The starting design is an 85-residue minibinder that lays its second and third helices against a mostly helical patch of its target, a helix-hairpin-helix DNA-binding motif class 1 domain-containing protein from a marine sediment metagenome.

Target sequence: MVGFVDAADKDFFLKLLGVSGISIKIALSALSIYSGEELKRIIANREVDMLKRIPGIGIKLAERMILELKDKLEEYKVRGAELAGLAENEKIYEVKQALKTLGYGSREISKAISKLSIDVIEREKIENILKIALKEI

Starting binder: ELIEAFAELYAFFSGSPTRRVLLILLILALALIQDDSDDGDSERHRRIIRRIIRVAERIIRRENLSSPPRRAARRFIRALKREIA

The two are predicted to dock like this:
């Protein structure tokens, strides 16, 4: 039932690590700034300037990313246009489950969730939402 | 070493609902390690990472993982402990 967007992002993270010159820090930065789908689009359209916005990625590394990842992306064509990001309640559910698994109580979790703005929930990846929520606990 | 351990772990854990929470927590641990803020959050991040480690070890024991995922998870946890030592 679940696992659709997260699985794709996780698989793409591993593909990023396969590019010569990309560290784990750079790969995490890339996925914190752009979604996996946005990165795939940026690479397919050879938008070097968009990749250079990622800290640690210069022009040579950006061109290498495009070259090495484009062939791998041909195997997984993006279909349709329903690019609805994660539904808001799916992200909140995952955040709540992660906090519960870490051992926080339901009152602490509810307080932290109530301080998240809808803009943050829509724009950020789950790990960043978790970082923000943990600061409110 | 941390990168290799994570990539190996990710390959075995994708798709499982229970294992997805574990993977999310491990990704959070990586994000907290990379946050080199000097504003006093360093000890808070280490406390959270220690809690993640405890939870991950508990999940590994109770989920009775097959040998390759179990080895990958243990390698990753060992690397995390080294980073926050």
């Amino acid at each position: 039932m679940v696992g659709f967007v997260d699985a794709a992002d996780k698989d793409f993270f591993l593909k990023l690590l396969g590019v010569s010159g990309i560290s784990i820090k750079i790969a995490l930065s890339a996925l914190s700034i752009y979604s996996g789908e946005e990165l795939k689009r940026i690479i397919a359209n050879r938008e070097v300037d968009m990749l250079k916005r990622i800290p640690g990625i210069g022009i040579k590394l950006a061109e290498r990313m495009i070259l090495e990842l484009k062939d791998k992306l041909e195997e997984y064509k993006v279909r349709g246009a329903e690019l609805a990001g994660l539904a808001e309640n799916e992200k909140i559910y995952e955040v709540k489950q992660a906090l519960k698994t870490l051992g926080y109580g339901s009152r602490e979790i509810s307080k932290a969730i109530s301080k998240l703005s809808i803009d943050v929930i829509e724009r950020e990846k789950i790990e960043n939402i978790l970082k923000i929520a943990l600061k409110e606990i | 070493e941390l990168i290799e351990a994570f990539a190996e772990l990710y390959a075995f854990f994708s798709g499982s609902p229970t294992r997805r929470v574990l993977l999310i927590l491990l990704i959070l641990a990586l994000a907290l390690i990379q946050d080199d803020s000097d504003d006093g959050d360093s000890e808070r991040h280490r406390r959270i990472i220690r809690r993640i480690i405890r939870v991950a070890e508990r999940i590994i024991r109770r989920e009775n993982l097959s040998s390759p995922p179990r080895r990958a998870a243990r390698r990753f946890i060992r690397a995390l402990k080294r980073e926050i030592a």

The binder's Leu25 rests on target Ala98, Thr101 and Leu102, and its Leu28 on target Leu130 and Lys131. Binder Arg20 and Asp35 form salt bridges with target Glu94 and Lys131, respectively. All structures and binding changes here are computed predictions, not observations. Every mutation is in the binder, and each variant is compared with the parent sequence, the best design so far.

## Positions 27 and 36

What does p.Ile27Leu + p.Asp36Val do? Ile27 touches target Glu127, while Asp36 has no lasting contact.

The pair is predicted to be advantageous and becomes the parent sequence. Leu27 keeps its partner and Val36 makes no steady contact, but the binder shifts so that its Leu28 reaches target Leu134. That extra hydrophobic packing may explain the gain.

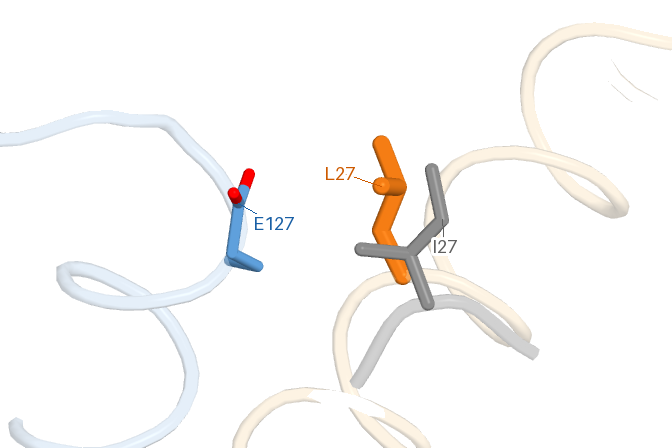
p.Ile27Leu beside target Glu127, with the old side chain gray, the new one orange and the target blue. The close-ups each come from a single predicted structure, whose polar contacts are dashed; the discussion ignores those that don't recur across predictions.

## Methionines and a tryptophan

How does p.Leu27Met + p.Leu28Met + p.Arg51Trp + p.Ile59Val fare? On the target, Leu27 touches Glu127, Leu28 meets Leu130, Lys131 and Leu134, Arg51 hydrogen-bonds to Leu102 and Tyr104, and Ile59 grazes Thr101.

Predicted affinity falls sharply, and no reliable binding position emerges. Tryptophan cannot reproduce arginine's hydrogen-bonding pattern, one of several possible causes.

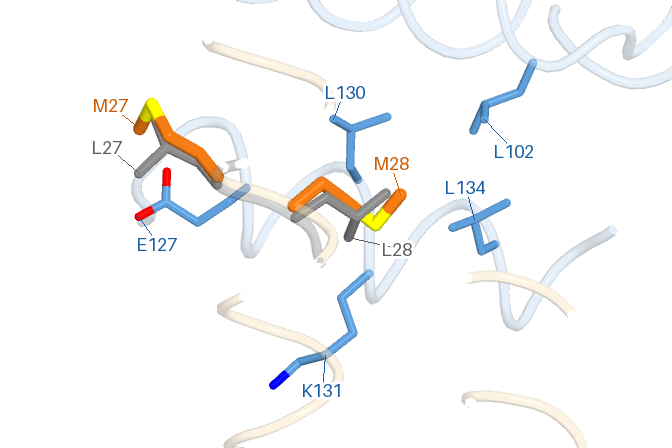
p.Leu28Met and p.Leu27Met on the parent's pose, near target Glu127, Leu130 and Leu134.

## Rearranging charges

What about p.Leu27Arg + p.Asp35Tyr + p.Arg44Leu + p.Ile59Leu? Leu27 lies against target Glu127 and Asp35 pairs with target Lys131, while Arg44 and Ile59 only brush the surface.

This is predicted to be very damaging, leaving the binder's placement uncertain. Tyrosine lacks the charge for the salt bridge, which may contribute.

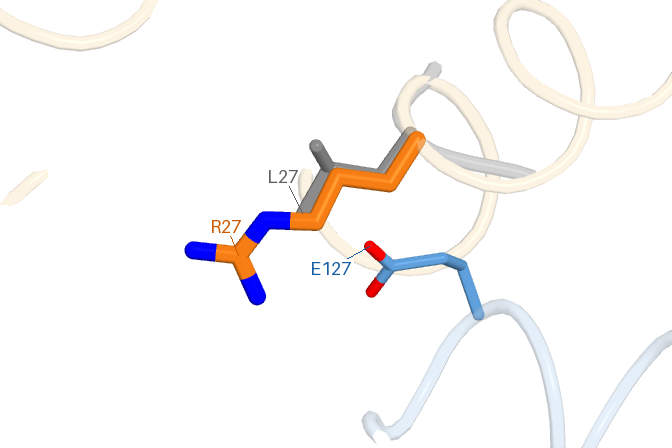
p.Leu27Arg on the parent's pose, beside target Glu127.

## Across three helices

Where does p.Phe12Gln + p.Val21Thr + p.Arg44Phe + p.Ile59Lys lead? Phe12 has no steady contact, Val21 sits on target Thr101, and Arg44 and Ile59 skim target Lys135 and Thr101, respectively.

It is predicted to boost binding and is carried forward. Phe44 covers target Leu134 and Lys135, Thr21 and Lys59 touch target Thr101, and Gln12 stays free. As the binder shifts, its Tyr10 reaches target Gly80 and its Gly15 backbone and Arg20 engage target Glu82, although its Leu28 leaves target Leu134. The broader footprint is a plausible reason.

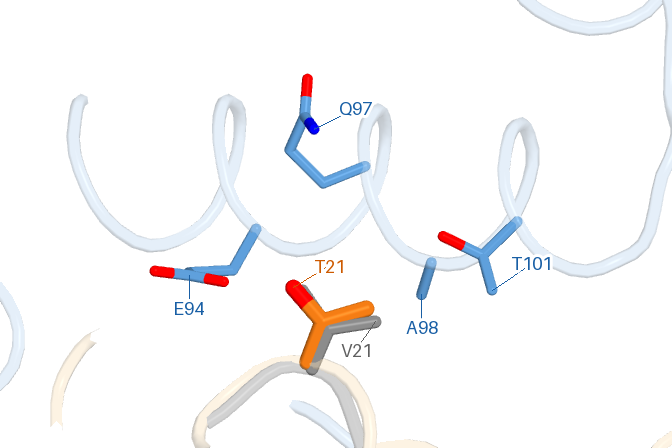
p.Val21Thr near target Gln97 and Thr101, with the old binder overlaid on the new pose.

## Three helix 2 leucines

What happens with p.Phe6Met + p.Leu25Gln + p.Leu27Tyr + p.Leu28Ala? Phe6 has no stable partner, while the leucines cover the target from Ala98 to Leu102 and around Glu127, Leu130 and Lys131.

The set is expected to hurt badly and yields no dependable complex. Polar Gln25 and small Ala28 probably weaken the hydrophobic center.

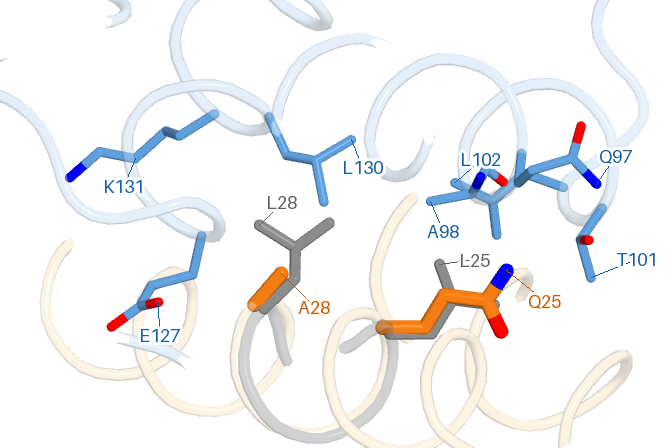
p.Leu25Gln and p.Leu28Ala on the parent's pose, near target Leu102 and Leu130.

## Changing shapes

How about p.Leu27Phe + p.Leu28Ile + p.Asp35His + p.Ile52Val? Leu27 meets target Glu127, Leu28 and Asp35 share target Lys131, and Ile52 grazes target Leu102.

Predicted affinity drops steeply, with no trustworthy placement. Isoleucine branches closer to the backbone than leucine and may fit differently, while histidine removes the negative charge.

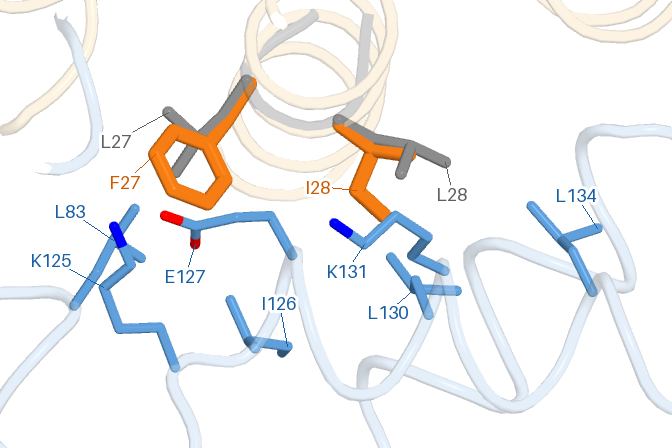
p.Leu28Ile and p.Leu27Phe on the parent's pose, near target Glu127, Leu130 and Lys131.

## Around target Leu102

What follows from p.Tyr10Phe + p.Leu25Lys + p.Arg51Ala + p.Ile52Phe? Tyr10 rests on target Gly80 and Leu83, and the others all touch target Leu102, Ile52 only lightly.

The variant is predicted to be strongly harmful, and its position is unresolved. Lys25 would put charge on a largely nonpolar patch, and Ala51 has no hydrogen-bonding side chain.

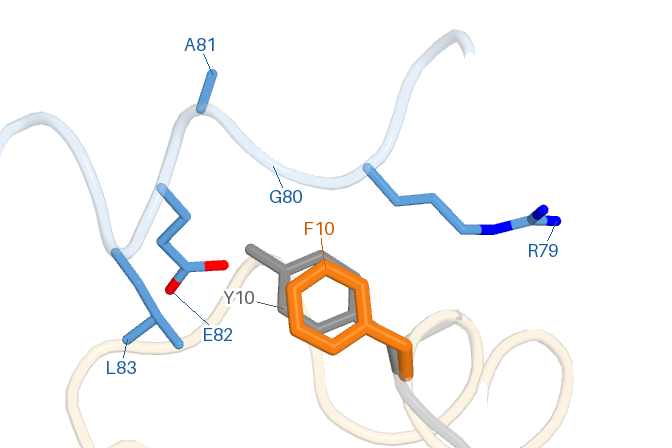
p.Tyr10Phe on the parent's pose, near target Gly80 and Leu83.

## Four nonpolar residues

What does p.Ile3Gln + p.Leu25Asp + p.Phe44Leu + p.Ile48Ala bring? Ile3 has no regular contact, Leu25 lies on target Ala98, Thr101 and Leu102, and Phe44 and Ile48 cover target Leu134.

It is predicted to diminish binding greatly, with no convincing arrangement. Burying aspartate is probably costly, as is trimming the cover over target Leu134.

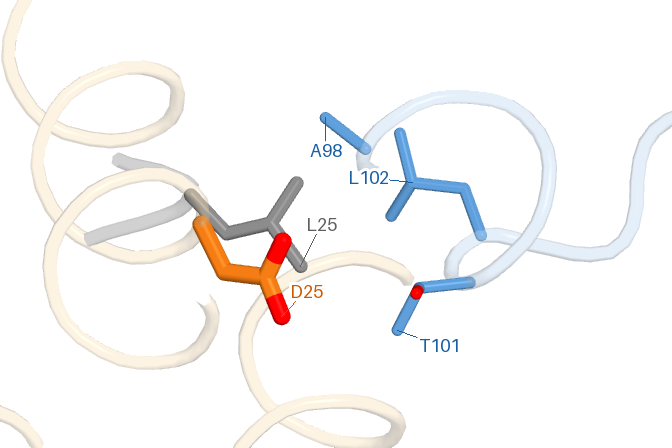
p.Leu25Asp on the parent's pose, facing target Ala98, Thr101 and Leu102.

## Helix 1 aromatics

How does p.Phe6Leu + p.Tyr10Phe turn out? Only Tyr10 holds the target, at Gly80 and Leu83.

Predicted affinity falls. Neither new residue makes steady contact, and the shifted binder loses its links to target Glu82 and the packing of its Lys59. Tyrosine's hydroxyl may help seat this edge, though the mutations are not separated.

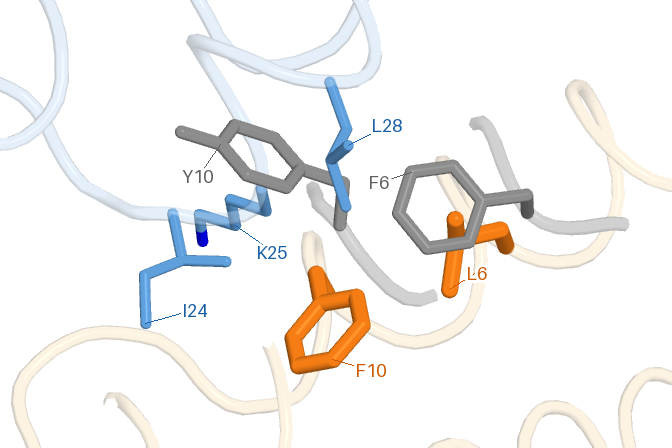
p.Tyr10Phe and p.Phe6Leu with target Ile24, Lys25 and Leu28, the old binder overlaid on the new pose.

## Around the rim

What comes of p.Ser14Glu + p.Ala31Ser + p.Gln34Met + p.Ile48Met? Ser14 brushes target Glu82, Ala31 touches target Glu127, Gln34 is free, and Ile48 meets target Leu134.

This is expected to hurt. Met48 keeps its contact, and binder Ser31 and Arg51 gain hydrogen bonds to target Lys131 and Tyr104, but the links to target Glu82 disappear. Glu14 may repel that like-charged residue.

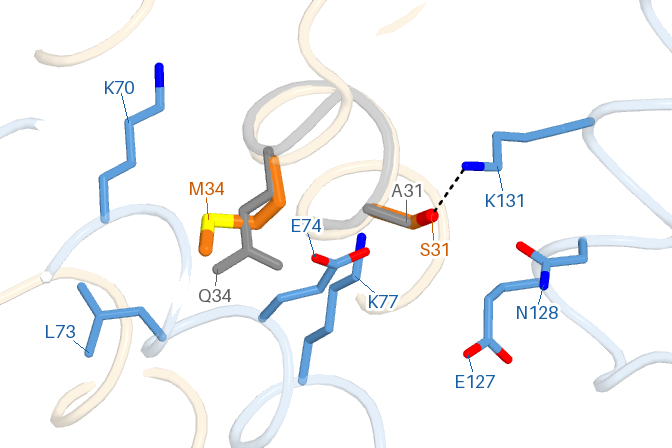
p.Gln34Met and p.Ala31Ser near target Glu127 and Lys131, with the old binder overlaid on the new pose.

## Along helix 3

What is the effect of p.Phe44Leu + p.Arg51Gln? Phe44 covers target Leu134 and Lys135, while Arg51 hydrogen-bonds to the target's Leu102 backbone and leans on its Tyr104.

The pair is predicted to be damaging. Gln51 keeps the hydrogen bond but loses target Tyr104, and Leu44 has no steady contact. Both replacements may simply lack the reach.

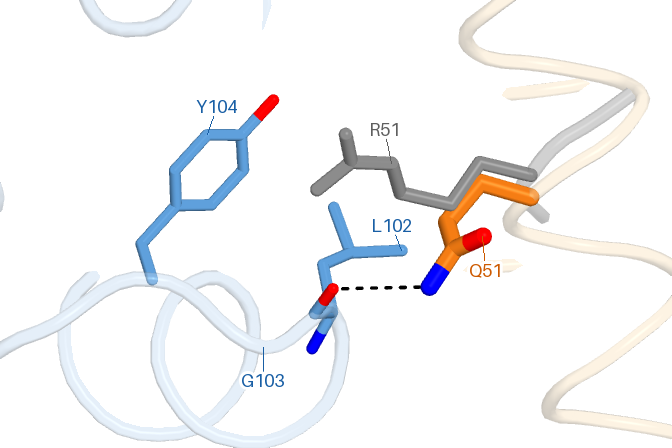
p.Arg51Gln beside target Leu102, Gly103 and Tyr104.

## Neighbors in helix 1

And p.Leu9Ala + p.Tyr10Arg? Leu9 has no lasting partner, whereas Tyr10 lies on target Gly80 and Leu83.

Binding is predicted to diminish. Arg10 finds no steady contact and the links to target Glu82 go, although binder Leu28 regains target Leu134. Flexible arginine seems a poor substitute for tyrosine here.

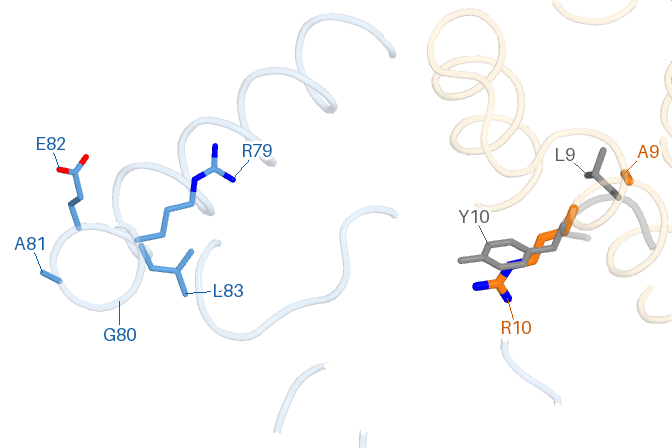
p.Tyr10Arg and p.Leu9Ala near target Gly80, Glu82 and Leu83.

## Nonpolar exchanges

What happens with p.Phe6Trp + p.Leu25Phe + p.Leu28Ile + p.Ala31Val? Phe6 is free of the target, the leucines sit on target Leu102 and Leu130 among others, and Ala31 touches target Glu127.

It is predicted to be severely harmful, with no credible binding position. Every replacement is hydrophobic, suggesting that size and shape also matter.

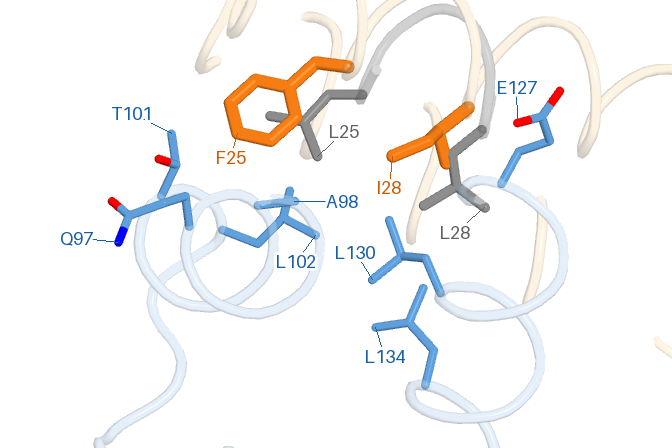
p.Leu25Phe and p.Leu28Ile near target Thr101, Leu102 and Leu130.

## Near two target lysines

How does p.Glu4Asn + p.Ala31Ser + p.Leu32Met + p.His45Tyr fare? Glu4 has no steady contact, while Ala31 meets target Glu127, Leu32 meets target Lys131, and His45 grazes target Lys135.

Predicted affinity rises, making this the parent sequence. Ser31 hydrogen-bonds to target Lys131, Met32 retains that same partner, and Tyr45 settles on target Lys135. These contacts may outweigh the loss of packing on target Gly80 and between binder Val55 and target Thr101. Ser31 also appeared in a poorer variant, so it guarantees nothing alone.

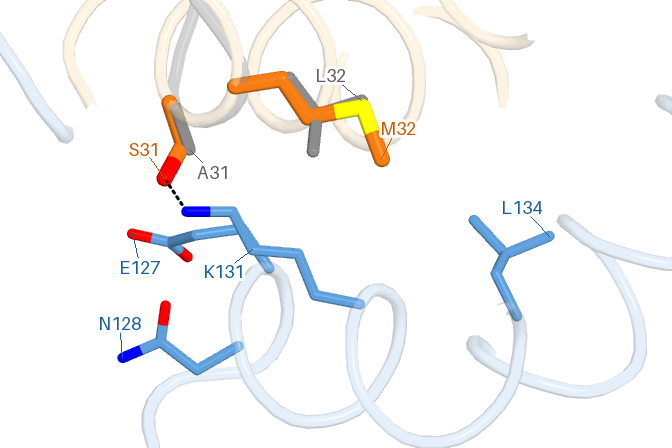
p.Ala31Ser and p.Leu32Met near target Glu127 and Lys131, with the old binder overlaid on the new pose.

## Two tyrosines and more

What about p.Tyr10Arg + p.Ser14Ile + p.Leu27Met + p.Tyr45Asn? Tyr10 now lies on target Val78, Arg79 and Leu83, hydrogen-bonding to the Arg79 backbone. Ser14 skims target Glu82, Leu27 meets target Glu127, and Tyr45 rests on target Lys135.

The set is expected to hurt. Met27 keeps only a glancing contact and the other replacements hold none, so lost packing at both ends is a likely cause.

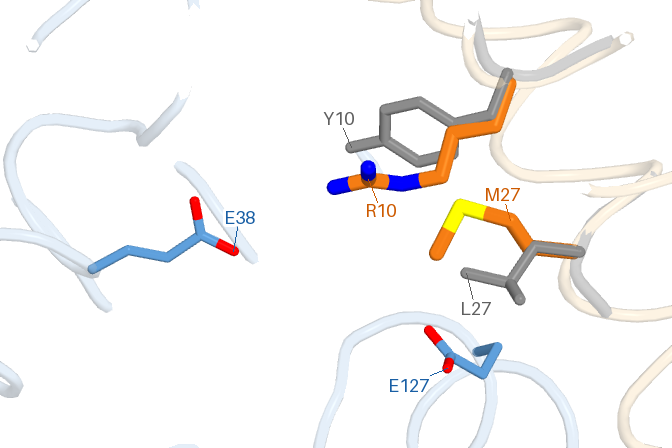
p.Tyr10Arg and p.Leu27Met with target Glu38 and Glu127, the old binder overlaid on the new pose.

## Salt bridges and leucines

Where does p.Arg20Ser + p.Leu25Phe + p.Leu27Gln + p.Asp35Val lead? Arg20 pairs with target Glu82 and Glu94, and Asp35 with target Lys131. The leucines contact target Ala98, Thr101, Leu102 and Glu127.

Predicted affinity plunges, and the binder cannot be placed reliably. Removing both charges while enlarging residue 25 offers several possible explanations.

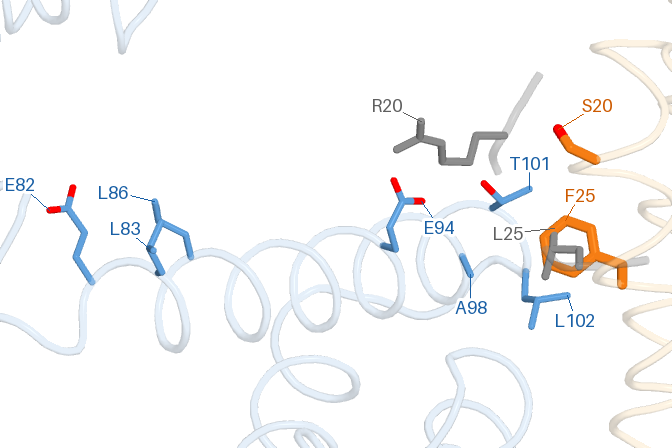
p.Leu25Phe and p.Arg20Ser near target Glu82, Glu94 and Leu102.

## Along helix 2

What does p.Ile24Met + p.Leu27Arg + p.Met32Leu + p.Gln34Met do? Ile24 touches target Leu83, Glu94 and Ile126, Leu27 meets target Glu127, Met32 meets target Lys131, and Gln34 is free.

It is predicted to be very damaging. Arg27 forms a salt bridge with target Glu127, but Met24 loses target Leu83, and binder Arg20, Thr21 and Ser31 shed packing as the pose moves. The bridge apparently cannot compensate, though the contacts only partly explain so large a drop.

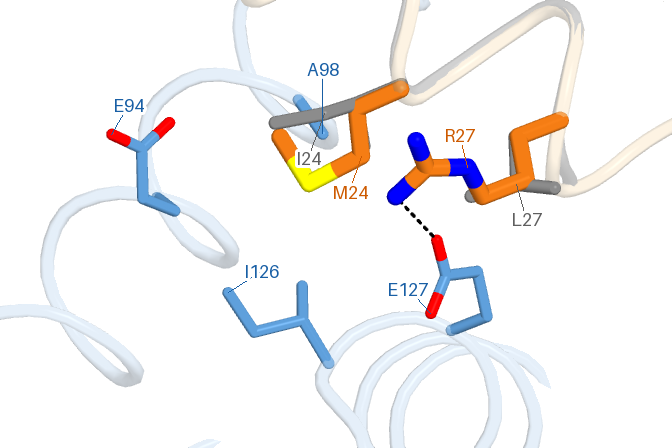
p.Ile24Met and p.Leu27Arg near target Glu94, Ile126 and Glu127, with the old binder overlaid on the new pose.

## What this target wants

The best design combines p.Glu4Asn + p.Phe12Gln + p.Val21Thr + p.Ile27Leu + p.Ala31Ser + p.Leu32Met + p.Asp36Val + p.Arg44Phe + p.His45Tyr + p.Ile59Lys. Its interface is confidently modelled, and it is predicted to bind far better than the start.

Final binder: ELINAFAELYAQFSGSPTRRTLLILLLLALSMIQDVSDDGDSEFYRRIIRRIIRVAERKIRRENLSSPPRRAARRFIRALKREIA

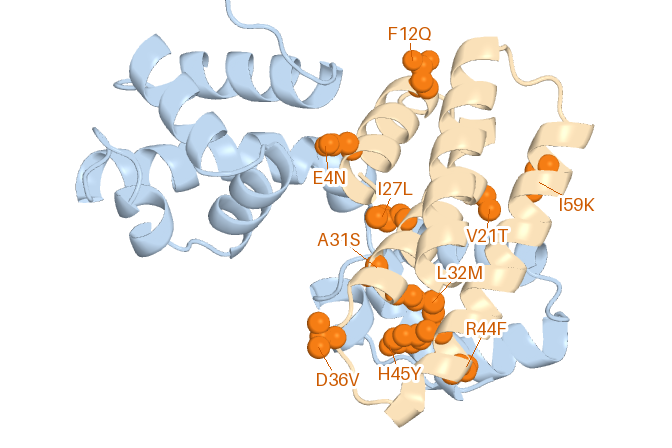
The final complex, target pale blue and binder pale orange, with side chains that differ from the start as orange spheres.

Mutations always came in groups, so individual roles are inferred. The predictions favor an aliphatic center on the binder: Leu25 on target Ala98, Thr101 and Leu102, and Leu28 on target Leu130, flanked by Ile24 and Leu27. At the edges they favor aromatic rings, with binder Tyr10 on the target's Arg79 loop and binder Phe44 and Tyr45 on target Lys135, beside Ile48 on target Leu134.

They also favor matched polar partners: binder Arg20 for target Glu82 and Glu94, Ser31 and Asp35 for target Lys131, Asp41 for target Lys135, and long Arg51 for target Leu102 and Tyr104. They argue against replacing binder Leu25 or Leu28, even with other hydrophobic residues, against removing Asp35's charge or Tyr10, and against trading packing for a new salt bridge.